The binder covers a patch of a VOC domain-containing protein where several strands and their adjoining loops present aromatic and aliphatic side chains, bordered by aspartates. It is an antibody Fv, and its residues are labelled VH or VL and numbered sequentially along each chain; unlabelled residues belong to the target. All structures here are predictions, and effects on binding are computed from them rather than measured.

Target sequence: MLKLKRIDNMDIVTRDVGRLVDFYHGILGLDFFLPYAPGQSWAAIDLGNLTLYVLKTELGQPAPRRAATGAQNPPGLDSIAFEVEDLDEAMAALEGKVEWVAAQIGTWRHASGTHYRFRAFYDPDGNKLFVTEPHKVPVA

Starting design: VH: QVQLQESGPELVKPGASVKISCKASGYTDIRHLMSWVKQSNGKSLEWIGIILENYGLTNYNQKFKGKATLTVDQASSTAYMQLNSLTSEDSAVYYCVRKGNVPRKADYWGQGTTLTVSS VL: DIVLTQSPSSIYASLGERVTLTCKASQDINKRVNWFQQKPGKSPKTLIYRSSNLADGVPSRFSGGGSGQDYSLTISSLEFEDIGIYYCLQYYKAPMTFGGGTRLEIK

Predicted starting complex, target first:
């Protein structure tokens, strides 16, 4: 019987490892899983519950950046969402440092009663990232 | 159980090269990462470098660039370290170390390979 | 390179004693430190990862802690099998570096 335990790691391929490292480590504040030195053709970044490997390639055309609405994007993985404790604090920390996909926050209510507040932004390669704040809201 | 089995002791002459192997057993894959460590005089430890298996990518301690070359044979689940231009200062015990796949996992160490360089 | 200074260099202690080993980094390493034990004639064994987390199969008498530049390993009640050399390792910045070790002996 197949039993999947967790996502062990993810790989992201880029033409510019240093630029992505500056973003994920320098702007998002994520720590290295393994030590990084400038000029390396790869990096390993600790996402808390898995490792993100950033790997250099010389090949390929840049992919189109992901549109805000997933239904308008070609098939494939569309985004990565980071949970935060407080969306307003996260947006304040990122203001002026990232390109937002949309000017306004989004909201979504799960059938379980959990409210999600969220906002999407791009990494330097046009990959779509979210900060998301799940909370339960007593309804008046 | 996960185990790393290194090749046996080596006695070599100055100026020669040696290739130390590290075979993983107890599971079917080598994770993306294998590191190597030198222990001199039974105490002093130095990190040599690390290899990312899937892409053949390496990162070396600057002190060991040109001295050590790290490779992996994925088909046999075996990592290798070649040491070149040996001198008596290269006499040491060399460990392969498999990095845990997330920060919360402990590392696994090989049994060590004793290298003696004598004229 | 980040220097890890371990102290004391040697400890002579009695069975059942509480023993504390220290590892001081030359800069803040944000808890990116592991501790390992090397028994005489044996390969190293990881005891503590990321400053304070006990590795699988390690007795609960071992604990770790610290932050910033200052880290410690504690053995709450020394047992005969604990003889060996204890090392800290930082993996915060390349190159990874090790402390000089603390030798633990039983009186």
């Amino acid at each position: 019987m197949l039993k999947l335990k967790r996502i062990d790691n993810m790989d992201i391929v880029t033409r510019d490892v240093g630029r992505l490292v500056d973003f994920y480590h320098g702007i998002l504040g994520l720590d290295f899983f393994l030590p990084y030195a400038p000029g390396q053709s790869w990096a390993a970044i600790d996402l808390g519950n898995l490792t993100l490997y950033v790997l250099k390639t010389e090949l390929g055309q840049p992919a189109p950046r992901r549109a805000a609405t997933g239904a308008q994007n070609p098939p494939g993985l569309d985004s990565i969402a980071f949970e935060v404790e407080d969306l307003d604090e996260a947006m304040a920390a990122l203001e002026g440092k990232v390109e937002w996909v949309a000017a306004q926050i989004g909201t979504w209510r799960h059938a379980s009663g959990t409210h999600y507040r969220f906002r999407a932004f791009y990494d330097p390669d046009g990959n779509k990232l979210f900060v998301t704040e799940p909370h339960k809201v007593p309804v008046a | 159980q996960v185990q790393l089995q290194e090749s046996g002791p080596e006695l070599v002459k100055p100026g020669a090269s040696v290739k130390i192997s590290c075979k993983a057993s107890g599971y079917t894959d080598i994770r993306h990462l294998m590191s190597w460590v030198k222990q001199s005089n039974g105490k002093s430890l130095e990190w040599i470098g690390i290899i990312l298996e899937n892409y053949g990518l390496t990162n070396y301690n600057q002190k060991f660039k040109g001295k050590a070359t790290l490779t992996v044979d994925q088909a046999s689940s075996t990592a290798y370290m070649q040491l070149n231009s040996l001198t008596s200062e290269d006499s040491a015990v060399y460990y392969c170390v498999r990095k845990g796949n997330v920060p919360r996992k402990a590392d696994y160490w090989g049994q060590g390979t004793t290298l003696t360089v004598s004229s | 390179d980040i220097v890890l200074t371990q102290s004391p260099s040697s400890i002579y202690a009695s069975l059942g004693e509480r023993v504390t080993l220290t590892c001081k980094a030359s800069q803040d390493i944000n808890k990116r430190v592991n501790w390992f034990q090397q028994k005489p004639g044996k390969s190293p064994k990881t005891l503590i990862y990321r400053s304070s987390n006990l590795a699988d199969g390690v007795p609960s008498r071992f604990s770790g802690g610290g932050s910033g530049q200052d880290y410690s390993l504690t053995i709450s009640s020394l047992e005969f099998e604990d003889i060996g050399i204890y090392y800290c390792l930082q993996y915060y910045k390349a190159p990874m570096t090790f402390g000089g070790g603390t030798r633990l002996e039983i009186k």

The first variant is VH N101I + VL Y92N. VH N101, in CDR-H3, hydrogen-bonds to D8, while VL Y92, in CDR-L3, only grazes P35. Predicted binding is improved, and both edits are kept. The isoleucine has no steady partner and the asparagine still grazes P35. Elsewhere, VL N30 loses its hydrogen bond to D31, but new ones join VH R31 to N9, and VH L57 and VH N59 to W42, so the benefit may be indirect.

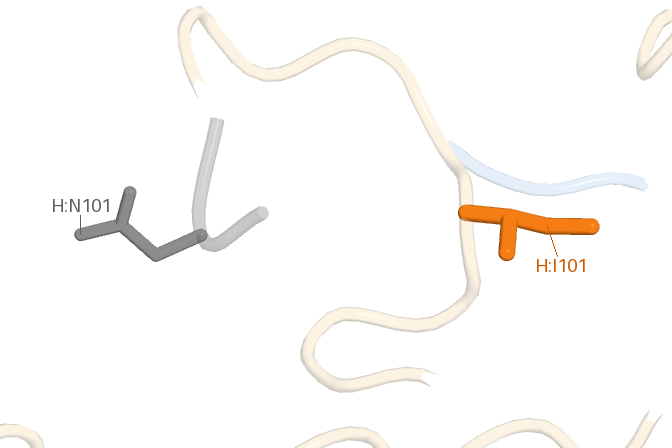
VH N101I, with the old side chain gray and the new one orange; target residues, blue in close-ups, are too distant to appear here. The close-ups each come from a single predicted structure, whose polar contacts are dashed; the text follows the consensus of the predictions, so the two can differ.

In VH R31H + VL A94N, the CDR-H1 arginine being replaced forms a salt bridge with D11, hydrogen-bonds to N9 and rests on Y53. The CDR-L3 alanine lies against P35, Y36 and A37. The pair is expected to reduce affinity and is dropped. Histidine still reaches D11 and Y53, but without the salt bridge or the N9 bond, and asparagine trades Y36 and A37 for a hydrogen bond to Q40. Either loss could be responsible.

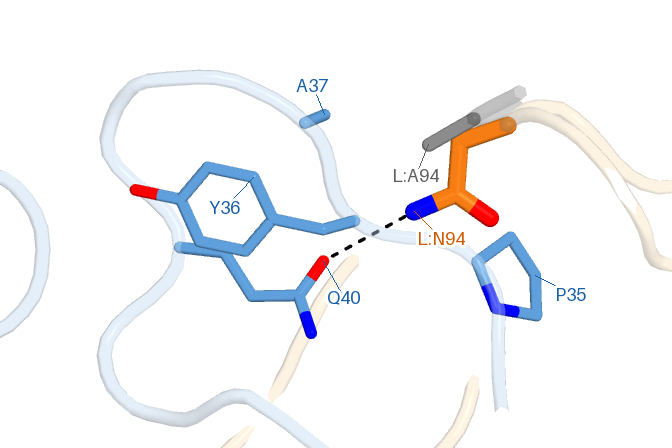
VL A94N beside target residues P35, Y36, A37 and Q40.

VH R104L + VL A94L replaces a CDR-H3 arginine that leans on F33, together with the alanine facing P35 through A37. By the model, this variant is far less likely to bind, and it is set aside. No reliable arrangement of the complex emerges, so there are no contacts from which to assign blame.

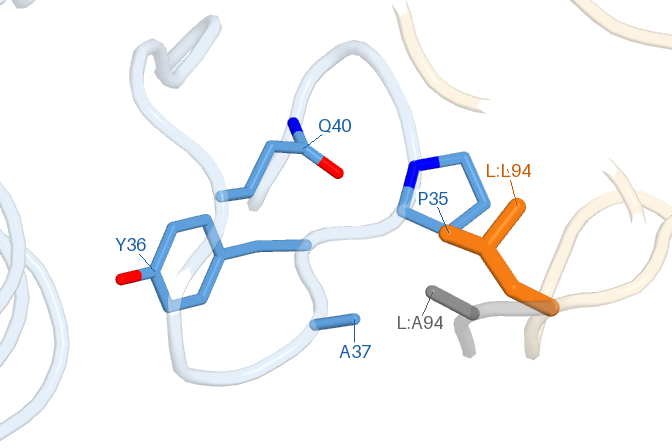
VL A94L with the target's P35, Y36, A37 and Q40.

VH R31K + VH K105I exchanges the arginine at N9, D11 and Y53 and a CDR-H3 lysine with no steady target contact. The modelled interaction gets stronger, making this the best design so far. VH K31 keeps the arginine's interactions, as expected of another long, positive side chain. VH I105 stays clear of the target, but VH I101 now settles against F33 and L34. A better-seated CDR-H3 may explain the gain, though neither edit can be credited alone.

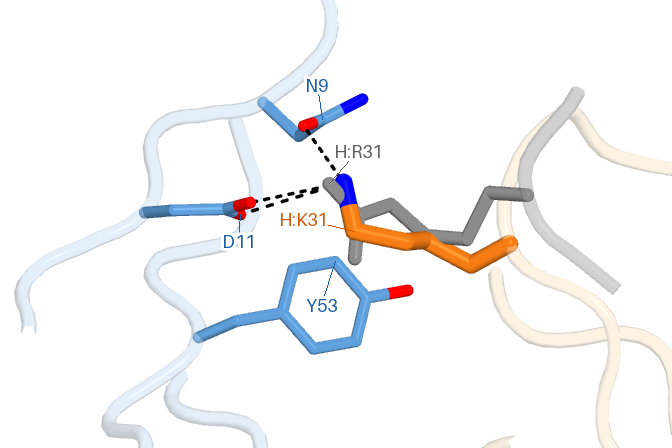
VH R31K near target residues N9, D11 and Y53.

VH V102R + VL A94S changes a CDR-H3 valine resting on F33 and the alanine alongside P35. The combination is predicted to be strongly deleterious and is not kept. The arginine only brushes D8, the serine retains the alanine's contacts, and VH I101 leaves L34. Lost nonpolar packing may contribute, but these modest changes do not explain so large a drop.

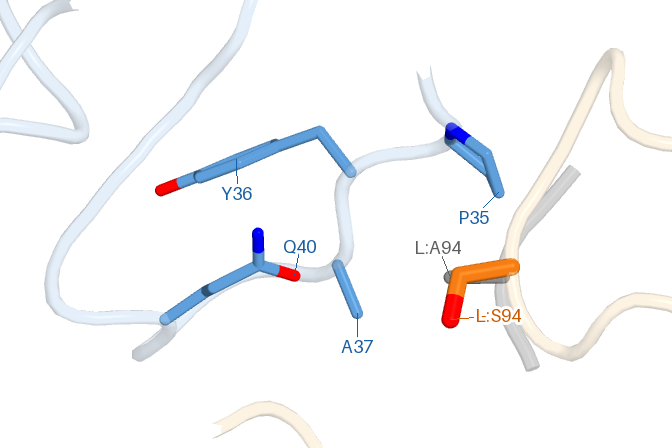
VL A94S alongside P35, Y36, A37 and Q40 of the target.

VH L33P + VH Y55S alters a CDR-H1 leucine touching W42 and a CDR-H2 tyrosine that hydrogen-bonds to D11 and lies against L55. Predicted binding is greatly reduced, and both edits are discarded. Proline meets L34 instead of W42, serine makes no lasting contact, and the binder shifts, rearranging the backbone hydrogen bonds of CDR-H2. The smaller side chains probably give less support over the target's hydrophobic strands, and proline may also strain the backbone.

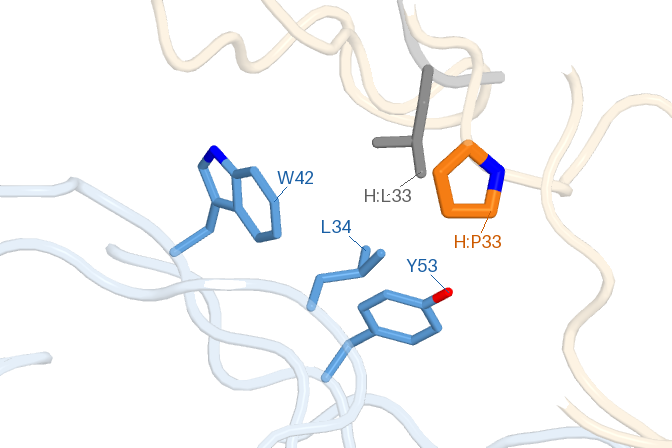
VH L33P with target residues L34, W42 and Y53.

In VH K31Q + VL K93F, the VH lysine engages N9, D11 and Y53, whereas the VL lysine, in CDR-L3, hardly reaches P35. This variant is expected to reduce affinity sharply, so the best design so far stands. Glutamine hydrogen-bonds to D11 and keeps Y53, but gives up the salt bridge and N9. Phenylalanine adds no real contact, and VH I101 lifts off F33 and L34. The missing charge at D11 is a plausible cause, despite a new salt bridge from VH R104 to D8.

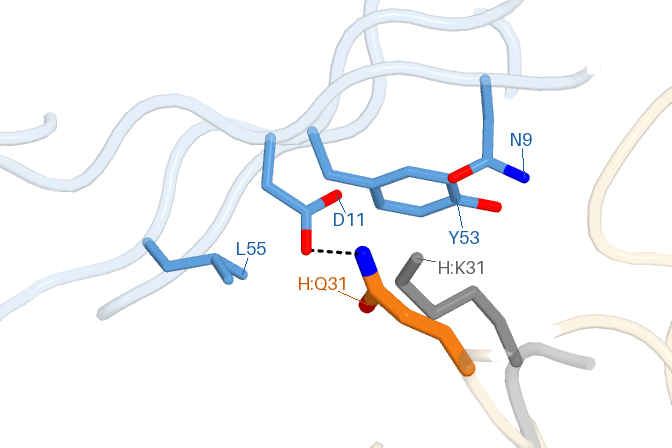
VH K31Q among target residues N9, D11, Y53 and L55.

VH L52M + VH K99V replaces a CDR-H2 leucine on W42 and a CDR-H3 lysine on L34. Predicted binding is essentially unchanged, and the edits are not carried forward. The flexible methionine spreads across W42, Y53 and L55, while the short valine loses L34. The gain and loss may cancel, or neither may matter much.

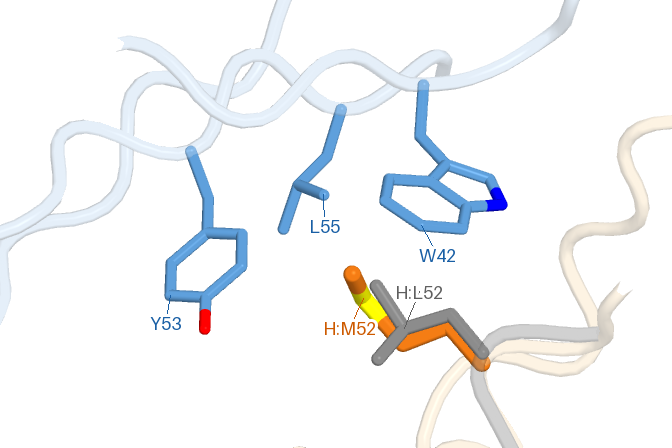
VH L52M beside the target's W42, Y53 and L55.

VH K31V + VL A94Y edits the lysine paired with D11 and the alanine against P35, Y36 and A37. The modelled interaction gets much weaker, and the variant is dropped. Valine touches N9 and Y53 but offers them no polar group and has no charge for D11. Tyrosine hydrogen-bonds to the backbone of P35 while losing Y36 and A37, and VH I50 and VH L57 lose interactions with W42. Both the lost salt bridge and the loosened CDR-H2 probably count.

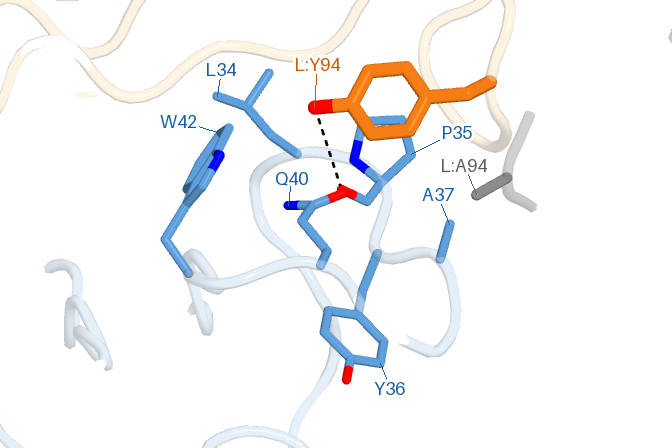
VL A94Y with target residues L34, P35, Y36, A37, Q40 and W42.

In VH T58A + VH V102R, the CDR-H2 threonine hydrogen-bonds to S41 through its own backbone, and the valine sits on F33. The pair is expected to enhance affinity and joins the best design so far. Alanine preserves the backbone bond, and neighbouring VH N59 gains a hydrogen bond to S41. The arginine now forms a salt bridge with D8, although it lies near the like-charged R6. VH V102R fared badly alongside VL A94S, where that bridge was absent, so its effect may depend on context, or its partner edits may have decided both outcomes.

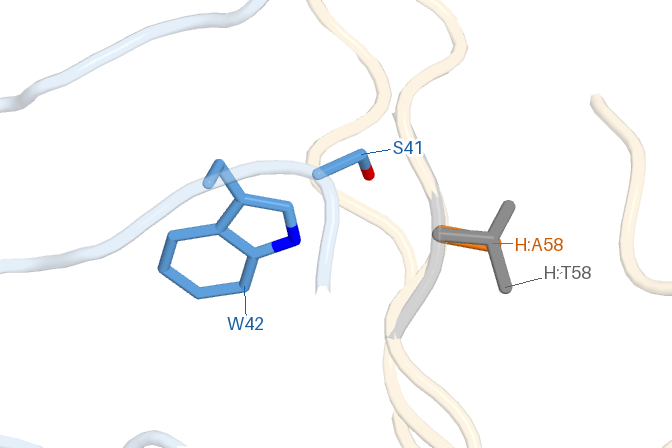
VH T58A next to target residues S41 and W42.

VH K31Y + VH K99Y replaces two lysines, the first bound to N9, D11 and Y53 and the second now only skimming L34. The model makes this variant less likely to bind, and it is not retained. Neither tyrosine finds a steady partner, and VH I101 loses L34 and A44. The result again suggests that D11 is best met by a positive side chain.

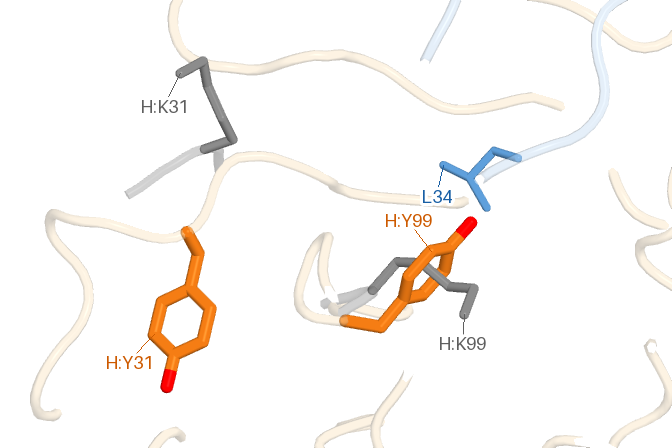
VH K31Y + VH K99Y, shown with target residue L34.

VH Y55F + VH A106I removes the hydroxyl from the tyrosine at D11 and L55 and enlarges a CDR-H3 alanine with no steady target contact. The pair is predicted to be neutral and is left out. Phenylalanine keeps L55 without the D11 bond, and isoleucine stays off the target. VH R102 picks up F33 and the backbone of N49. The ring at VH 55 may matter more than its hydroxyl, although these new contacts could be compensating.

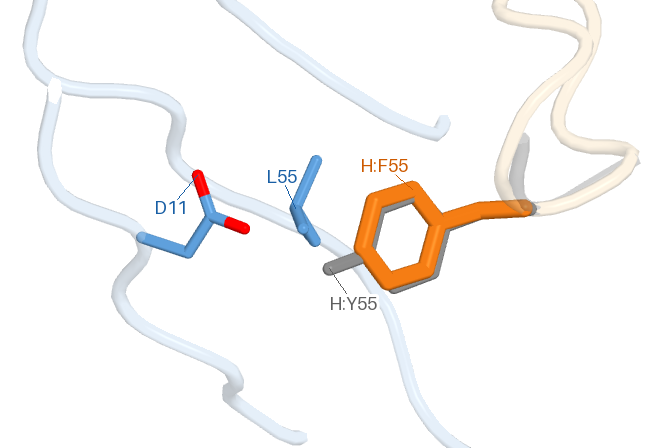
VH Y55F near the target's D11 and L55.

VH L33F + VL A94L enlarges the leucine on W42 and the alanine on P35 through A37. Predicted binding stays about the same, so the best design so far is retained. Phenylalanine spans L34, W42 and Y53, and the new leucine adds Q40 to the alanine's contacts. Possibly offsetting this, VH L57 loses its packing against W42 and VL R32 its salt bridge with D31. Leucine can evidently fit at VL 94, which points to VH R104L, or that particular pairing, as the cause of the earlier large drop.

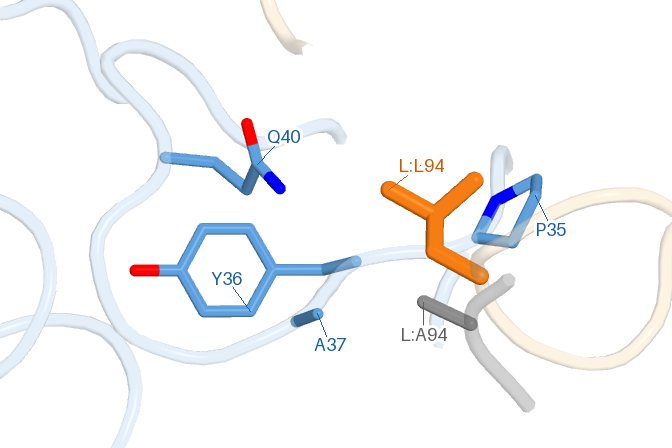
VL A94L facing target residues P35, Y36, A37 and Q40.

VH L57I + VH R102N changes a CDR-H2 leucine lying across S41, W42 and L55, along with the arginine paired with D8. Predicted binding is reduced, and neither edit is kept. Isoleucine holds W42 and L55, including the backbone hydrogen bond to W42, but loses S41, and the bonds from VH A58 and VH N59 to that serine are also lost. Asparagine has no lasting contact. A looser hold on S41 and the missing salt bridge are both plausible causes.

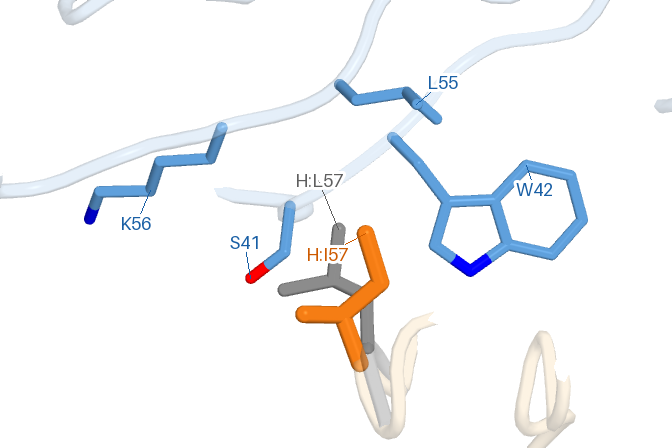
VH L57I with target residues S41, W42, L55 and K56.

VH I50Y + VH L57Q replaces two CDR-H2 side chains that touch W42, the leucine also reaching S41 and L55. This variant is predicted to be highly deleterious and is discarded. Tyrosine contacts L34 and W42, while glutamine keeps only the backbone hydrogen bond. The bonds from VH K31 to N9 and VH Y55 to D11 disappear. A polar amide is probably poor cover for this hydrophobic patch, and the larger ring may disturb the fit.

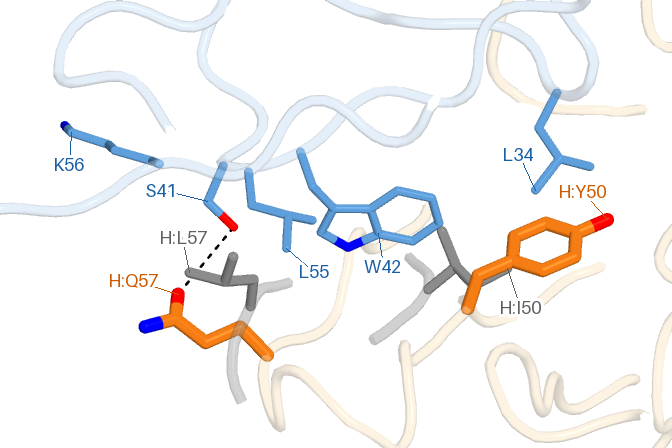
VH I50Y + VH L57Q among target residues L34, S41, W42, L55 and K56.

VH I50W + VH L57S edits the same isoleucine on W42 and leucine across S41, W42 and L55. The modelled interaction gets far weaker, and the edits are dropped. Tryptophan reaches L34, P35 and W42, but serine makes only glancing contact, and VH N59 and VH Y60 lose hydrogen bonds along Q40 through W42. As before, bulk at VH 50 comes with a polar residue at VH 57, so their effects cannot be separated.

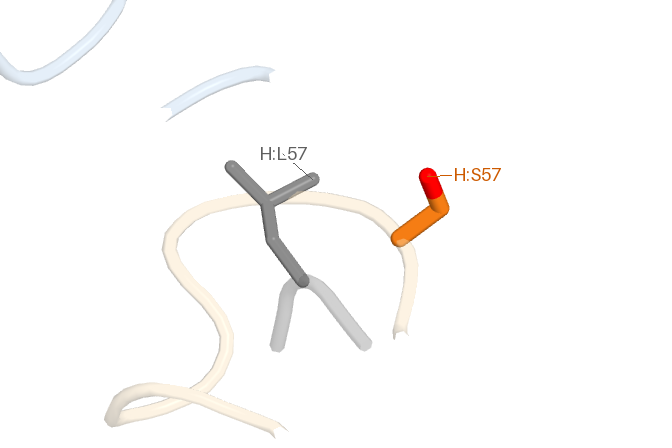
VH L57S, with no target residue near enough to be drawn.

The best design overall carries VH R31K + VH T58A + VH N101I + VH V102R + VH K105I + VL Y92N. Its predicted binding is far better than that of the starting design, and its interface is modelled with confidence.

Final design: VH: QVQLQESGPELVKPGASVKISCKASGYTDIKHLMSWVKQSNGKSLEWIGIILENYGLANYNQKFKGKATLTVDQASSTAYMQLNSLTSEDSAVYYCVRKGIRPRIADYWGQGTTLTVSS VL: DIVLTQSPSSIYASLGERVTLTCKASQDINKRVNWFQQKPGKSPKTLIYRSSNLADGVPSRFSGGGSGQDYSLTISSLEFEDIGIYYCLQYNKAPMTFGGGTRLEIK

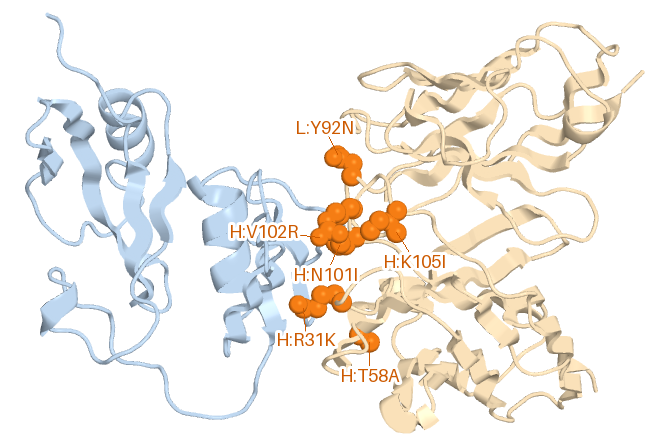
The whole final complex, with the target pale blue, the binder pale orange and side chains that differ from the start as orange spheres.

The predictions favor a binder that surrounds W42 with hydrophobic side chains, here VH L33, VH I50, VH L52 and VH L57, and sets an aromatic ring at VH 55 against L55. Phenylalanine at VH 33 or VH 55 and methionine at VH 52 appear tolerated. VH 57 through VH 60 should keep their hydrogen bonds along Q40, S41 and W42; these rely largely on backbone, and alanine suffices at VH 58.

Around this core, the models favor positive side chains facing the aspartates: VH K31 at D11, VH R102 at D8 and the unedited VL R32 at D31. The case is strongest at VH 31, where every variant without lysine or arginine has weaker predicted binding. Nonpolar residues cover F33 through A37, namely VH I101, VL M96 and VL A94, where alanine is the safest choice although leucine can fit.

The predictions argue against removing the charge at VH 31, pairing a large aromatic at VH 50 with a polar residue at VH 57, or combining proline at VH 33 with serine at VH 55, and they suggest caution in replacing VH R104. Because all edits came in pairs, each preference at a single position remains an inference.